Q: The target is the Essential protein Yae1, N terminal, from Thermodesulfobacteriota.

Target sequence: MMESVAYEMIKKEGYEEGLQRGMQQGMQQGMQQGMQQGMQQGLQQGMLADAREMVLEALDERFGLIPRDLEERIMAIDSRRQIKGLLRHALRAQSLDEFRKALS

Starting minibinder: SAKEDVLEAFLDIPDYLDETMKARNSTEIPKAIMREIAADFTKKISKVLPEEDVNEFEASVGELDANGSGTVSIGEFVKAALKAALAVLK

Predicted complex (target, then binder):
Amino acid sequence: MMESVAYEMIKKEGYEEGLQRGMQQGMQQGMQQGMQQGMQQGLQQGMLADAREMVLEALDERFGLIPRDLEERIMAIDSRRQIKGLLRHALRAQSLDEFRKALS
Amino acid sequence: SAKEDVLEAFLDIPDYLDETMKARNSTEIPKAIMREIAADFTKKISKVLPEEDVNEFEASVGELDANGSGTVSIGEFVKAALKAALAVLK
Repeated sequence: MMESVAYEMIKKEGYEEGLQRGMQQGMQQGMQQGMQQGMQQGLQQGMLADAREMVLEALDERFGLIPRDLEERIMAIDSRRQIKGLLRHALRAQSLDEFRKALS
Repeated sequence: SAKEDVLEAFLDIPDYLDETMKARNSTEIPKAIMREIAADFTKKISKVLPEEDVNEFEASVGELDANGSGTVSIGEFVKAALKAALAVLK
């Protein structure tokens, strides 16, 4: 009877310690992942804004006035891959009409 | 061609900086990294652009190098490089 009670107490203590360590470790990993994801999202958003601005600056320098509908389409792009490809087109297109084809 | 080399070098800068920023978890780059990229870019634009335009790029980098707390805004540096790349197209 006394040895059986001691066994159950040890088993309960081991369970509680494992649960507490698992929760603490999970909370630490969750905070670390959340901080890293937040920094990565902020980094991506900053780079996206810079890329859009560079496209608009390149078009303005090369072709002058940018139609509002074109500016709005460029500012609506949320894909960094797409907007970086557009920067290449903004530097290489021979006309604004040629650049518009890259948006399609 | 030397003109094409400048345009490709410029287009590589955002990709290089994106990778560097991810490795450092930062929206800014160390001035040492900026100086390294700027030196390489200056070498390429010197083959194509007149001295006045090369000097303008170097002055812009110098202002960024003099400002800040040991780091530089990626946006400001890339804008300086874009201005030089656009000069190649003129």

A: All structures and binding changes here are computed, not measured.

Q: What does p.Glu4Gln do in the binder's first helix?

A: Predicted binding is essentially unchanged. A salt bridge with target Arg92 becomes a hydrogen bond, which apparently serves as well. The start remains the running best.

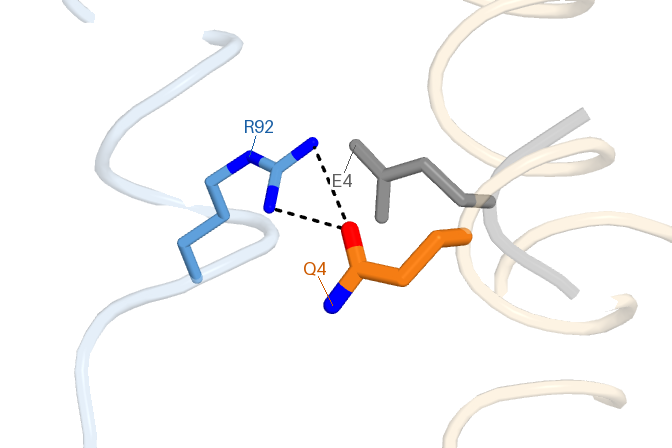
The p.Glu4Gln swap by target Arg92, with the old side chain gray, the new one orange and target residues blue. Only one of the repeated predictions is pictured each time, with dashes for its possible hydrogen bonds; a bond that most other predictions lack is treated as absent in the text.

Q: And p.Glu8Gln, one turn along?

A: Computed binding again holds level. Salt bridges with target Arg88 and Arg92 give way to a hydrogen bond with Arg92, so this charge seems dispensable. The swap is not kept.

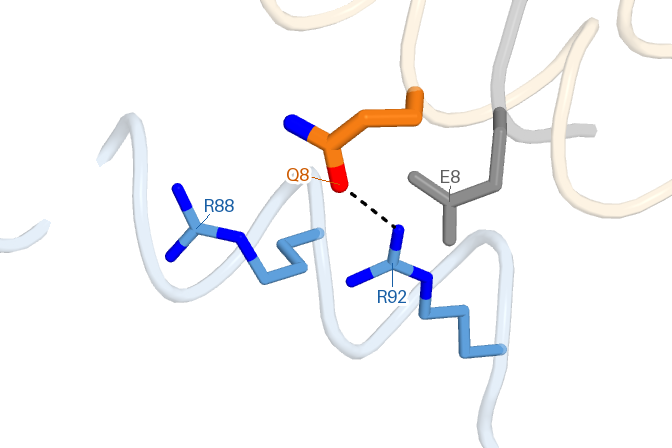
The p.Glu8Gln swap by target Arg88 and Arg92.

Q: What about p.Glu8Arg with p.Asp18Lys, both in helix 1?

A: This design is predicted to bind far worse. Binder Glu8 paired with target arginines, while Asp18 touched target Met47 and bridged to Arg80 and Lys84. No reliable placement emerges, plausibly because both new side chains bring positive charge to a positive surface.

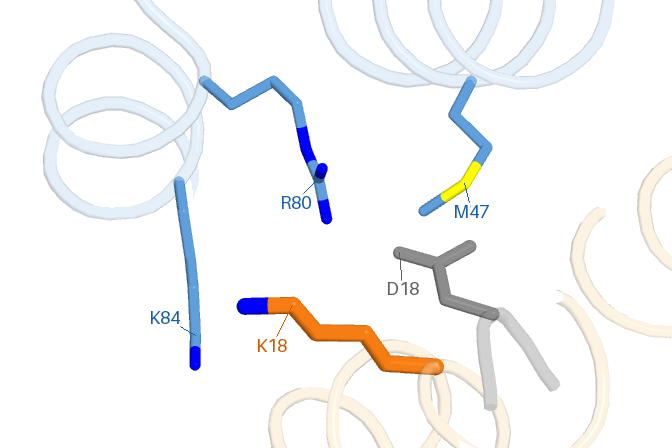
The p.Asp18Lys swap by target Met47, Arg80 and Lys84.

Q: How does p.Leu11Pro fare, midway along that helix?

A: It comes out behind in the prediction. Leucine lay against target Leu87, Arg88 and Leu91; proline keeps only Arg88. Lost hydrophobic contact and helix strain probably outweigh a new salt bridge from binder Asp12 to Arg88.

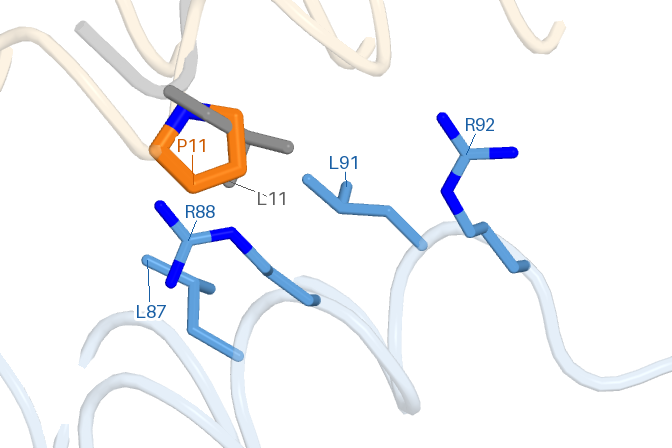
The p.Leu11Pro swap by target Leu87, Arg88, Leu91 and Arg92.

Q: And p.Leu86Ala, in helix 4?

A: Computed binding goes down. Leucine rested on target Ala58, Glu61 and Arg62, and with alanine the binder's position becomes uncertain. A methyl group may be too small to fill that space.

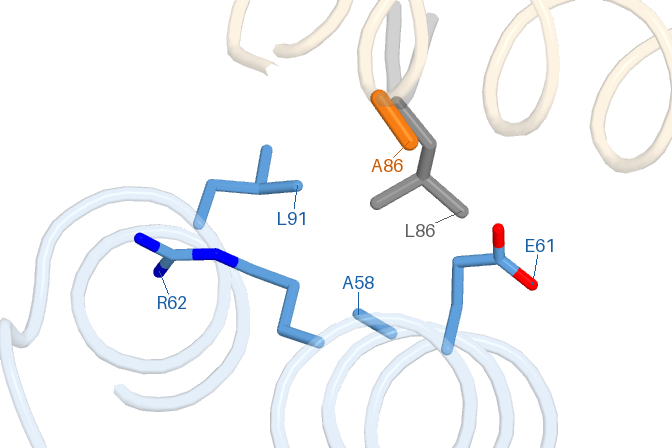
The p.Leu86Ala swap, laid onto the earlier pose, by target Ala58, Glu61, Arg62 and Leu91.

Q: What happens with p.Pro14His in helix 1?

A: Predicted binding improves greatly, making this the running best. Proline only grazed target Lys84, whereas histidine reaches Met54 and Leu87. Its ring probably fills unused space, and removing proline may steady the helix. The gain comes although binder Leu11 leaves target Leu87, binder Thr27 leaves target Leu43, and binder Lys22 nears the like-charged target Arg80.

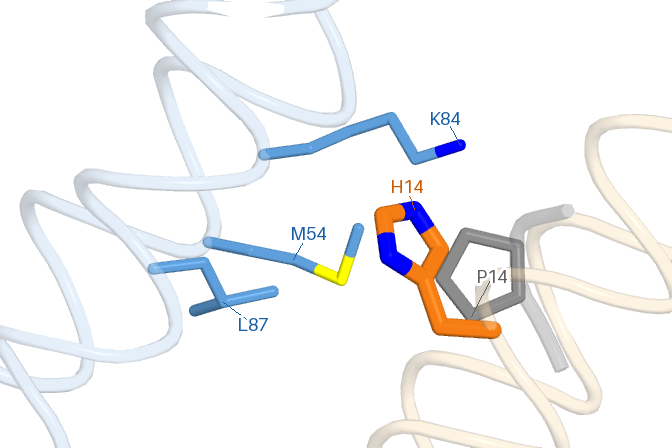
The p.Pro14His swap by target Met54, Lys84 and Leu87.

Q: From there, what of p.Leu11Gln with p.Lys79Asp in helix 4?

A: The calculation strongly disfavors the pair. Position 11 trades target Arg88 and Leu91 for Lys84 and Leu87, while position 79, formerly brushing target Asp50 and Glu53, puts a negative charge near Asp50. The binder shifts, and its His14 loses target Met54. Either reduced hydrophobicity or repulsion could be responsible.

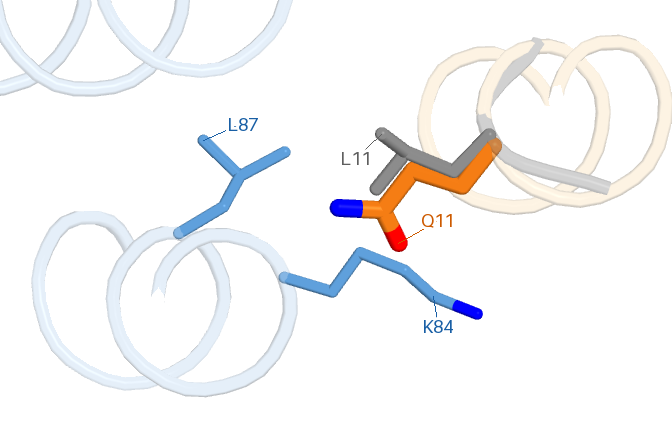
The p.Leu11Gln swap by target Lys84 and Leu87, with the old binder laid onto the new pose.

Q: And p.Glu4Asp with p.Lys79Asn?

A: Neither design comes out ahead, so the running best stays. The shorter acid still bridges to target Arg92, and asparagine finds no lasting partner where lysine had little to lose.

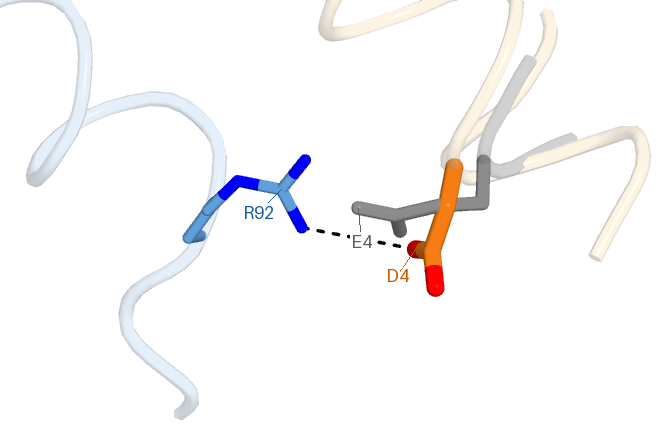
The p.Glu4Asp swap by target Arg92.

Q: What about the loop swap p.Ser26Asp with p.Leu86Tyr?

A: Predicted binding is reduced. Position 26 stays peripheral, moving from target Leu43 toward Gln36 and Gln40. Tyrosine meets target Glu57 instead of Ala58 and Glu61, and the binder slides, breaking its Glu8 bridge to target Arg92. The ring may be too bulky, though it is not tested alone.

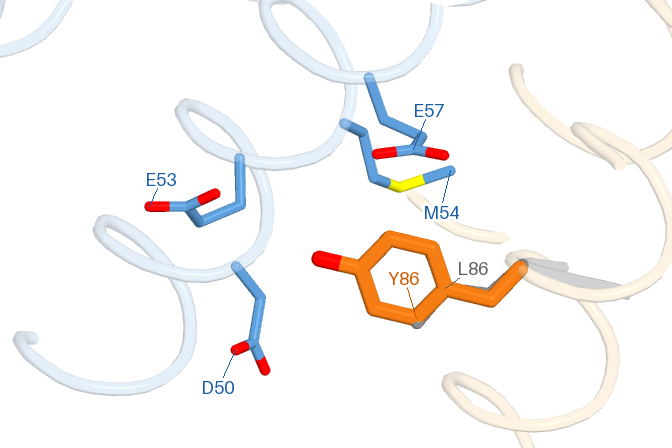
The p.Leu86Tyr swap by target Asp50, Glu53, Met54 and Glu57, with the old binder laid onto the new pose.

Q: Suppose p.Leu86Tyr comes with p.Leu11Val?

A: Computed binding drops sharply, and the binder docks differently. Valine loses leucine's hold on target Arg88 and Leu91, making only glancing contacts, while tyrosine lands on target Met54. Both leucines may help fix the binder's position.

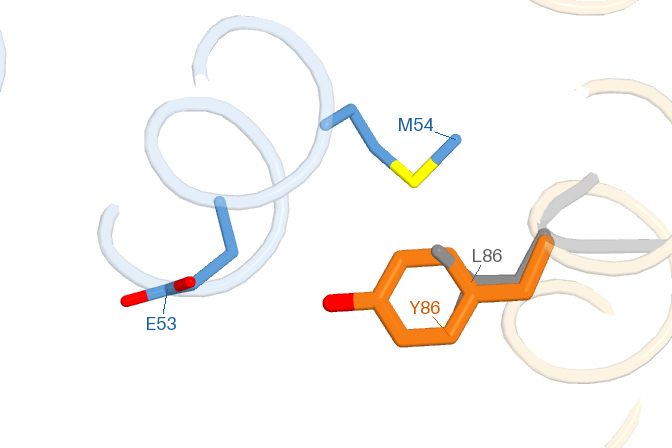
The p.Leu86Tyr swap by target Glu53 and Met54, with the old binder laid onto the new pose.

Q: How about p.Glu4Asp with p.Met21Ala, late in helix 1?

A: This design is predicted to bind better and becomes the running best. Asp4 keeps the bridge to target Arg92, and alanine still touches target Met47. Binder Leu7, Leu11 and Thr27 gain contact with target Arg92, Leu87 and Leu43, respectively. The smaller residue 21 may let the helix settle, but neither swap is tested alone.

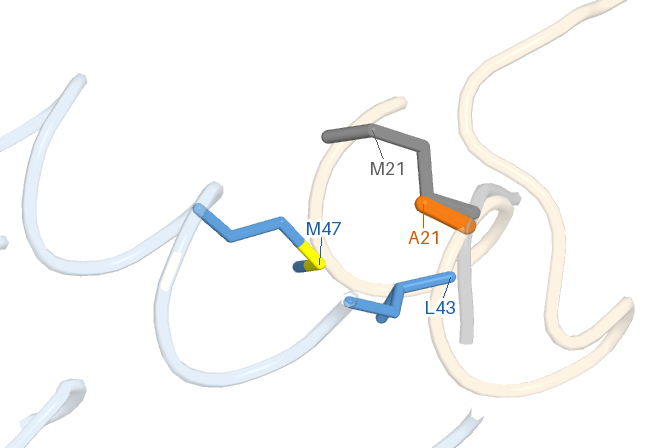
The p.Met21Ala swap by target Leu43 and Met47.

Q: Building on that, what do p.Glu19Pro and p.Ala21Lys do?

A: Predicted binding barely moves, and they are not kept. Position 19 exchanges a salt bridge with target Lys84 for contact with Met47, which residue 21 lets go. Binder Thr20 now meets target Leu43 and Gln44, perhaps compensating.

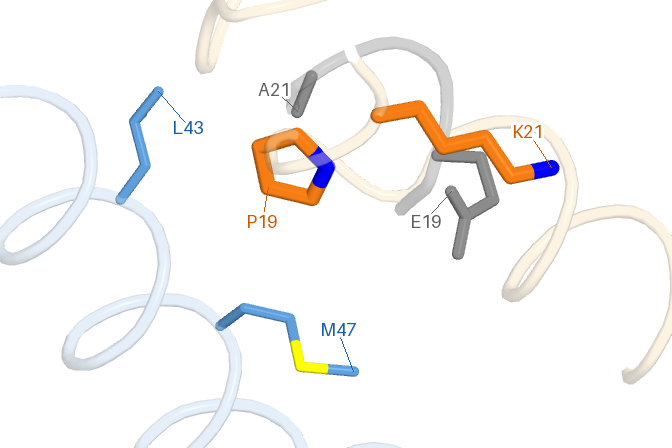
The p.Glu19Pro and p.Ala21Lys swaps by target Leu43 and Met47, with the old binder laid onto the new pose.

Q: And p.Leu7Ala with p.Leu89Val, near opposite ends of the chain?

A: The calculation has no real preference, so the running best stands. Ala7 gives up target Arg92 and just skims Leu91. Val89 replaces packing against target Arg62 and Leu91 with a backbone hydrogen bond to Arg62. These edge positions seem forgiving.

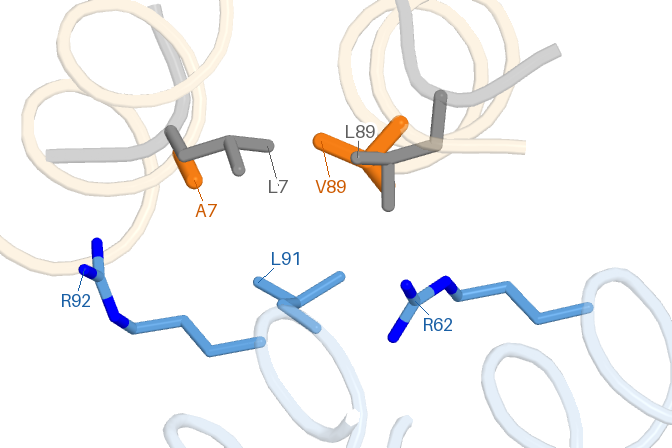
The p.Leu89Val and p.Leu7Ala swaps by target Arg62, Leu91 and Arg92.

Q: What of p.Asn25Asp in the loop with p.Gly75Pro in helix 4?

A: Computed binding stays about level, and neither carries forward. Before and after, residue 25 merely brushes the target around Gln40 and Leu43, and residue 75 grazes target Asp50, so little seems at stake.

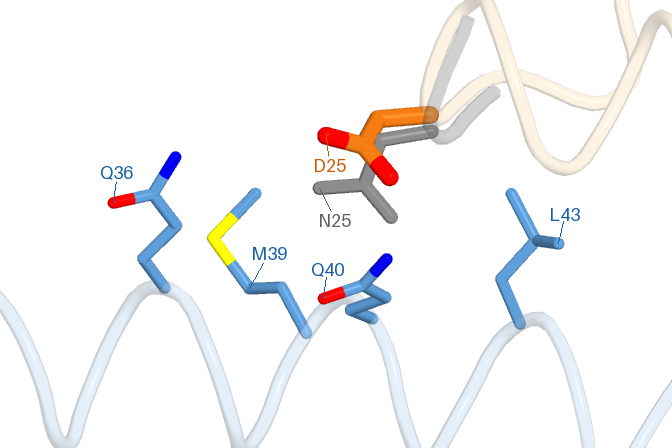
The p.Asn25Asp swap by target Gln36, Met39, Gln40 and Leu43.

Q: How does p.Lys22Leu do, at the end of helix 1?

A: Predicted binding is about the same, so lysine stays. Leucine removes a positive charge near target Arg80 and nestles against Gln44, Met47 and Arg80. That looks helpful, and the contacts do not explain the lack of gain.

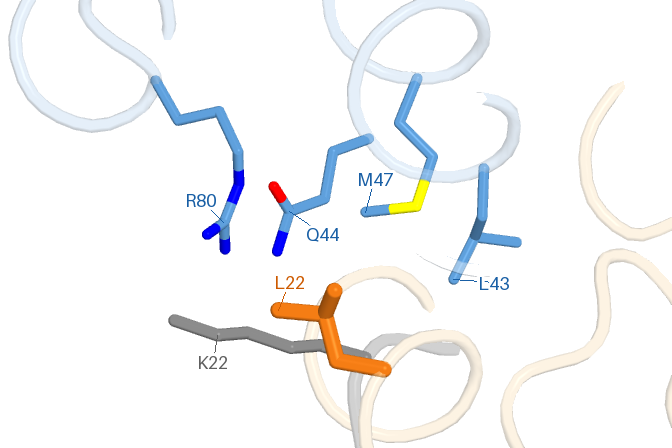
The p.Lys22Leu swap by target Leu43, Gln44, Met47 and Arg80.

Q: And p.Glu8Trp with p.Ala21Ile?

A: They come out far behind in the prediction. Tryptophan scarcely touches target Arg88 and Arg92, both glutamate's former partners. Isoleucine adds target Leu43 to Met47, but binder Glu19 loses its bridge to target Lys84. Added bulk at either site may disturb the fit.

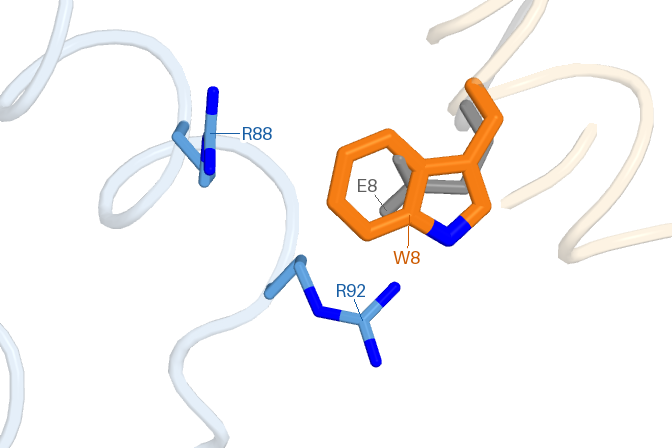
The p.Glu8Trp swap by target Arg88 and Arg92.

Q: What about p.Asn25Met with p.Leu86Lys?

A: Predicted binding falls steeply, with no dependable docked arrangement. Asn25 was peripheral, while Leu86 sat against target Ala58 and Glu61. Losing that leucine is the likelier cause, since alanine alone there also unsettled the model.

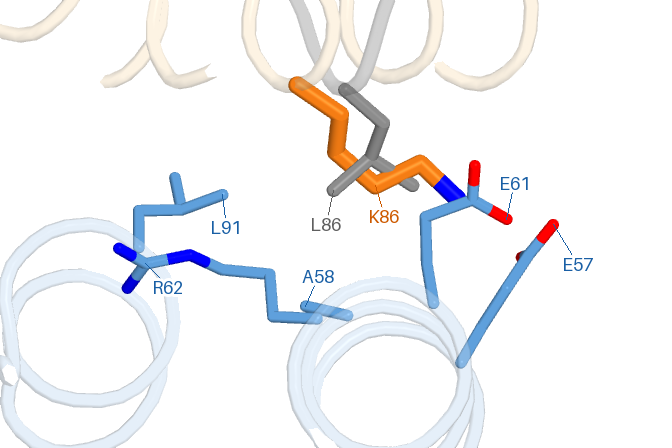
The p.Leu86Lys swap by target Glu57, Ala58, Glu61, Arg62 and Leu91.

Q: And p.Glu8Gly with p.Ala21Ser?

A: The pair is disfavored by the calculation. Glycine forfeits the bridges to target Arg88 and Arg92, and binder Leu7 also loses Arg92, while serine retains target Met47. As glutamine was tolerated at position 8, lost reach or a looser helix may matter more than charge, though serine could contribute.

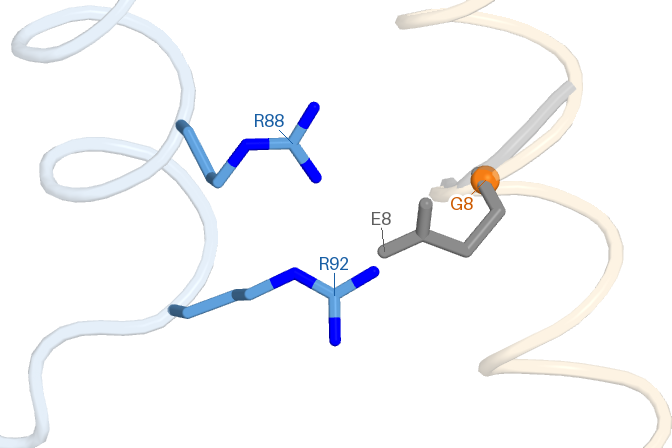
The p.Glu8Gly swap by target Arg88 and Arg92.

Q: Which design is best overall?

A: The one carrying p.Glu4Asp, p.Pro14His and p.Met21Ala. It is predicted to bind far better than the start, with a confidently modelled interface.

Final sequence: SAKDDVLEAFLDIHDYLDETAKARNSTEIPKAIMREIAADFTKKISKVLPEEDVNEFEASVGELDANGSGTVSIGEFVKAALKAALAVLK

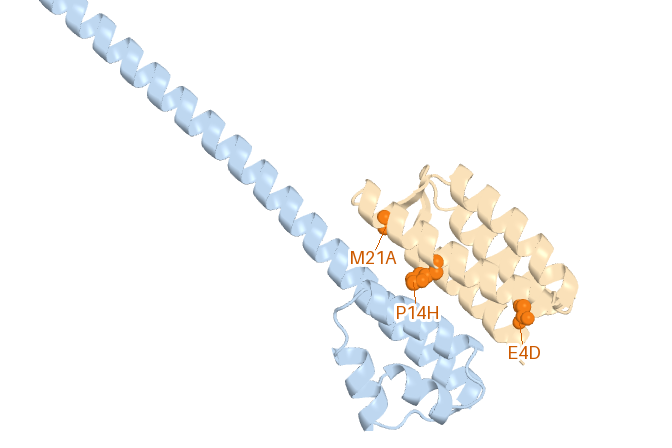
The final complex, target pale blue and binder pale orange, with side chains that differ from the start as orange spheres.

Q: What does this target want from a binder?

A: The predictions favor a hydrophobic center bordered by acids. In binder helix 1, Phe10 and Leu11 cover target Leu87 and Leu91, and His14, the clearest gain, reaches target Met54 and Leu87. In helix 4, Val78 and Leu82 meet target Met54, and Leu86 fits against target Ala58 and Glu61.

Binder acids at 4, 8, 15, 18 and 19 face target Arg80, Lys84, Arg88 and Arg92, though glutamine serves at either 4 or 8. Alanine at 21 suits target Met47, with the caveat that its gain is shared with Asp4.

The predictions argue against replacing Leu11 or Leu86, keeping proline at 14, or making 8 and 18 both positive. Tryptophan or glycine at 8 and aspartate at 79 are also suspect, though each appears only alongside another swap.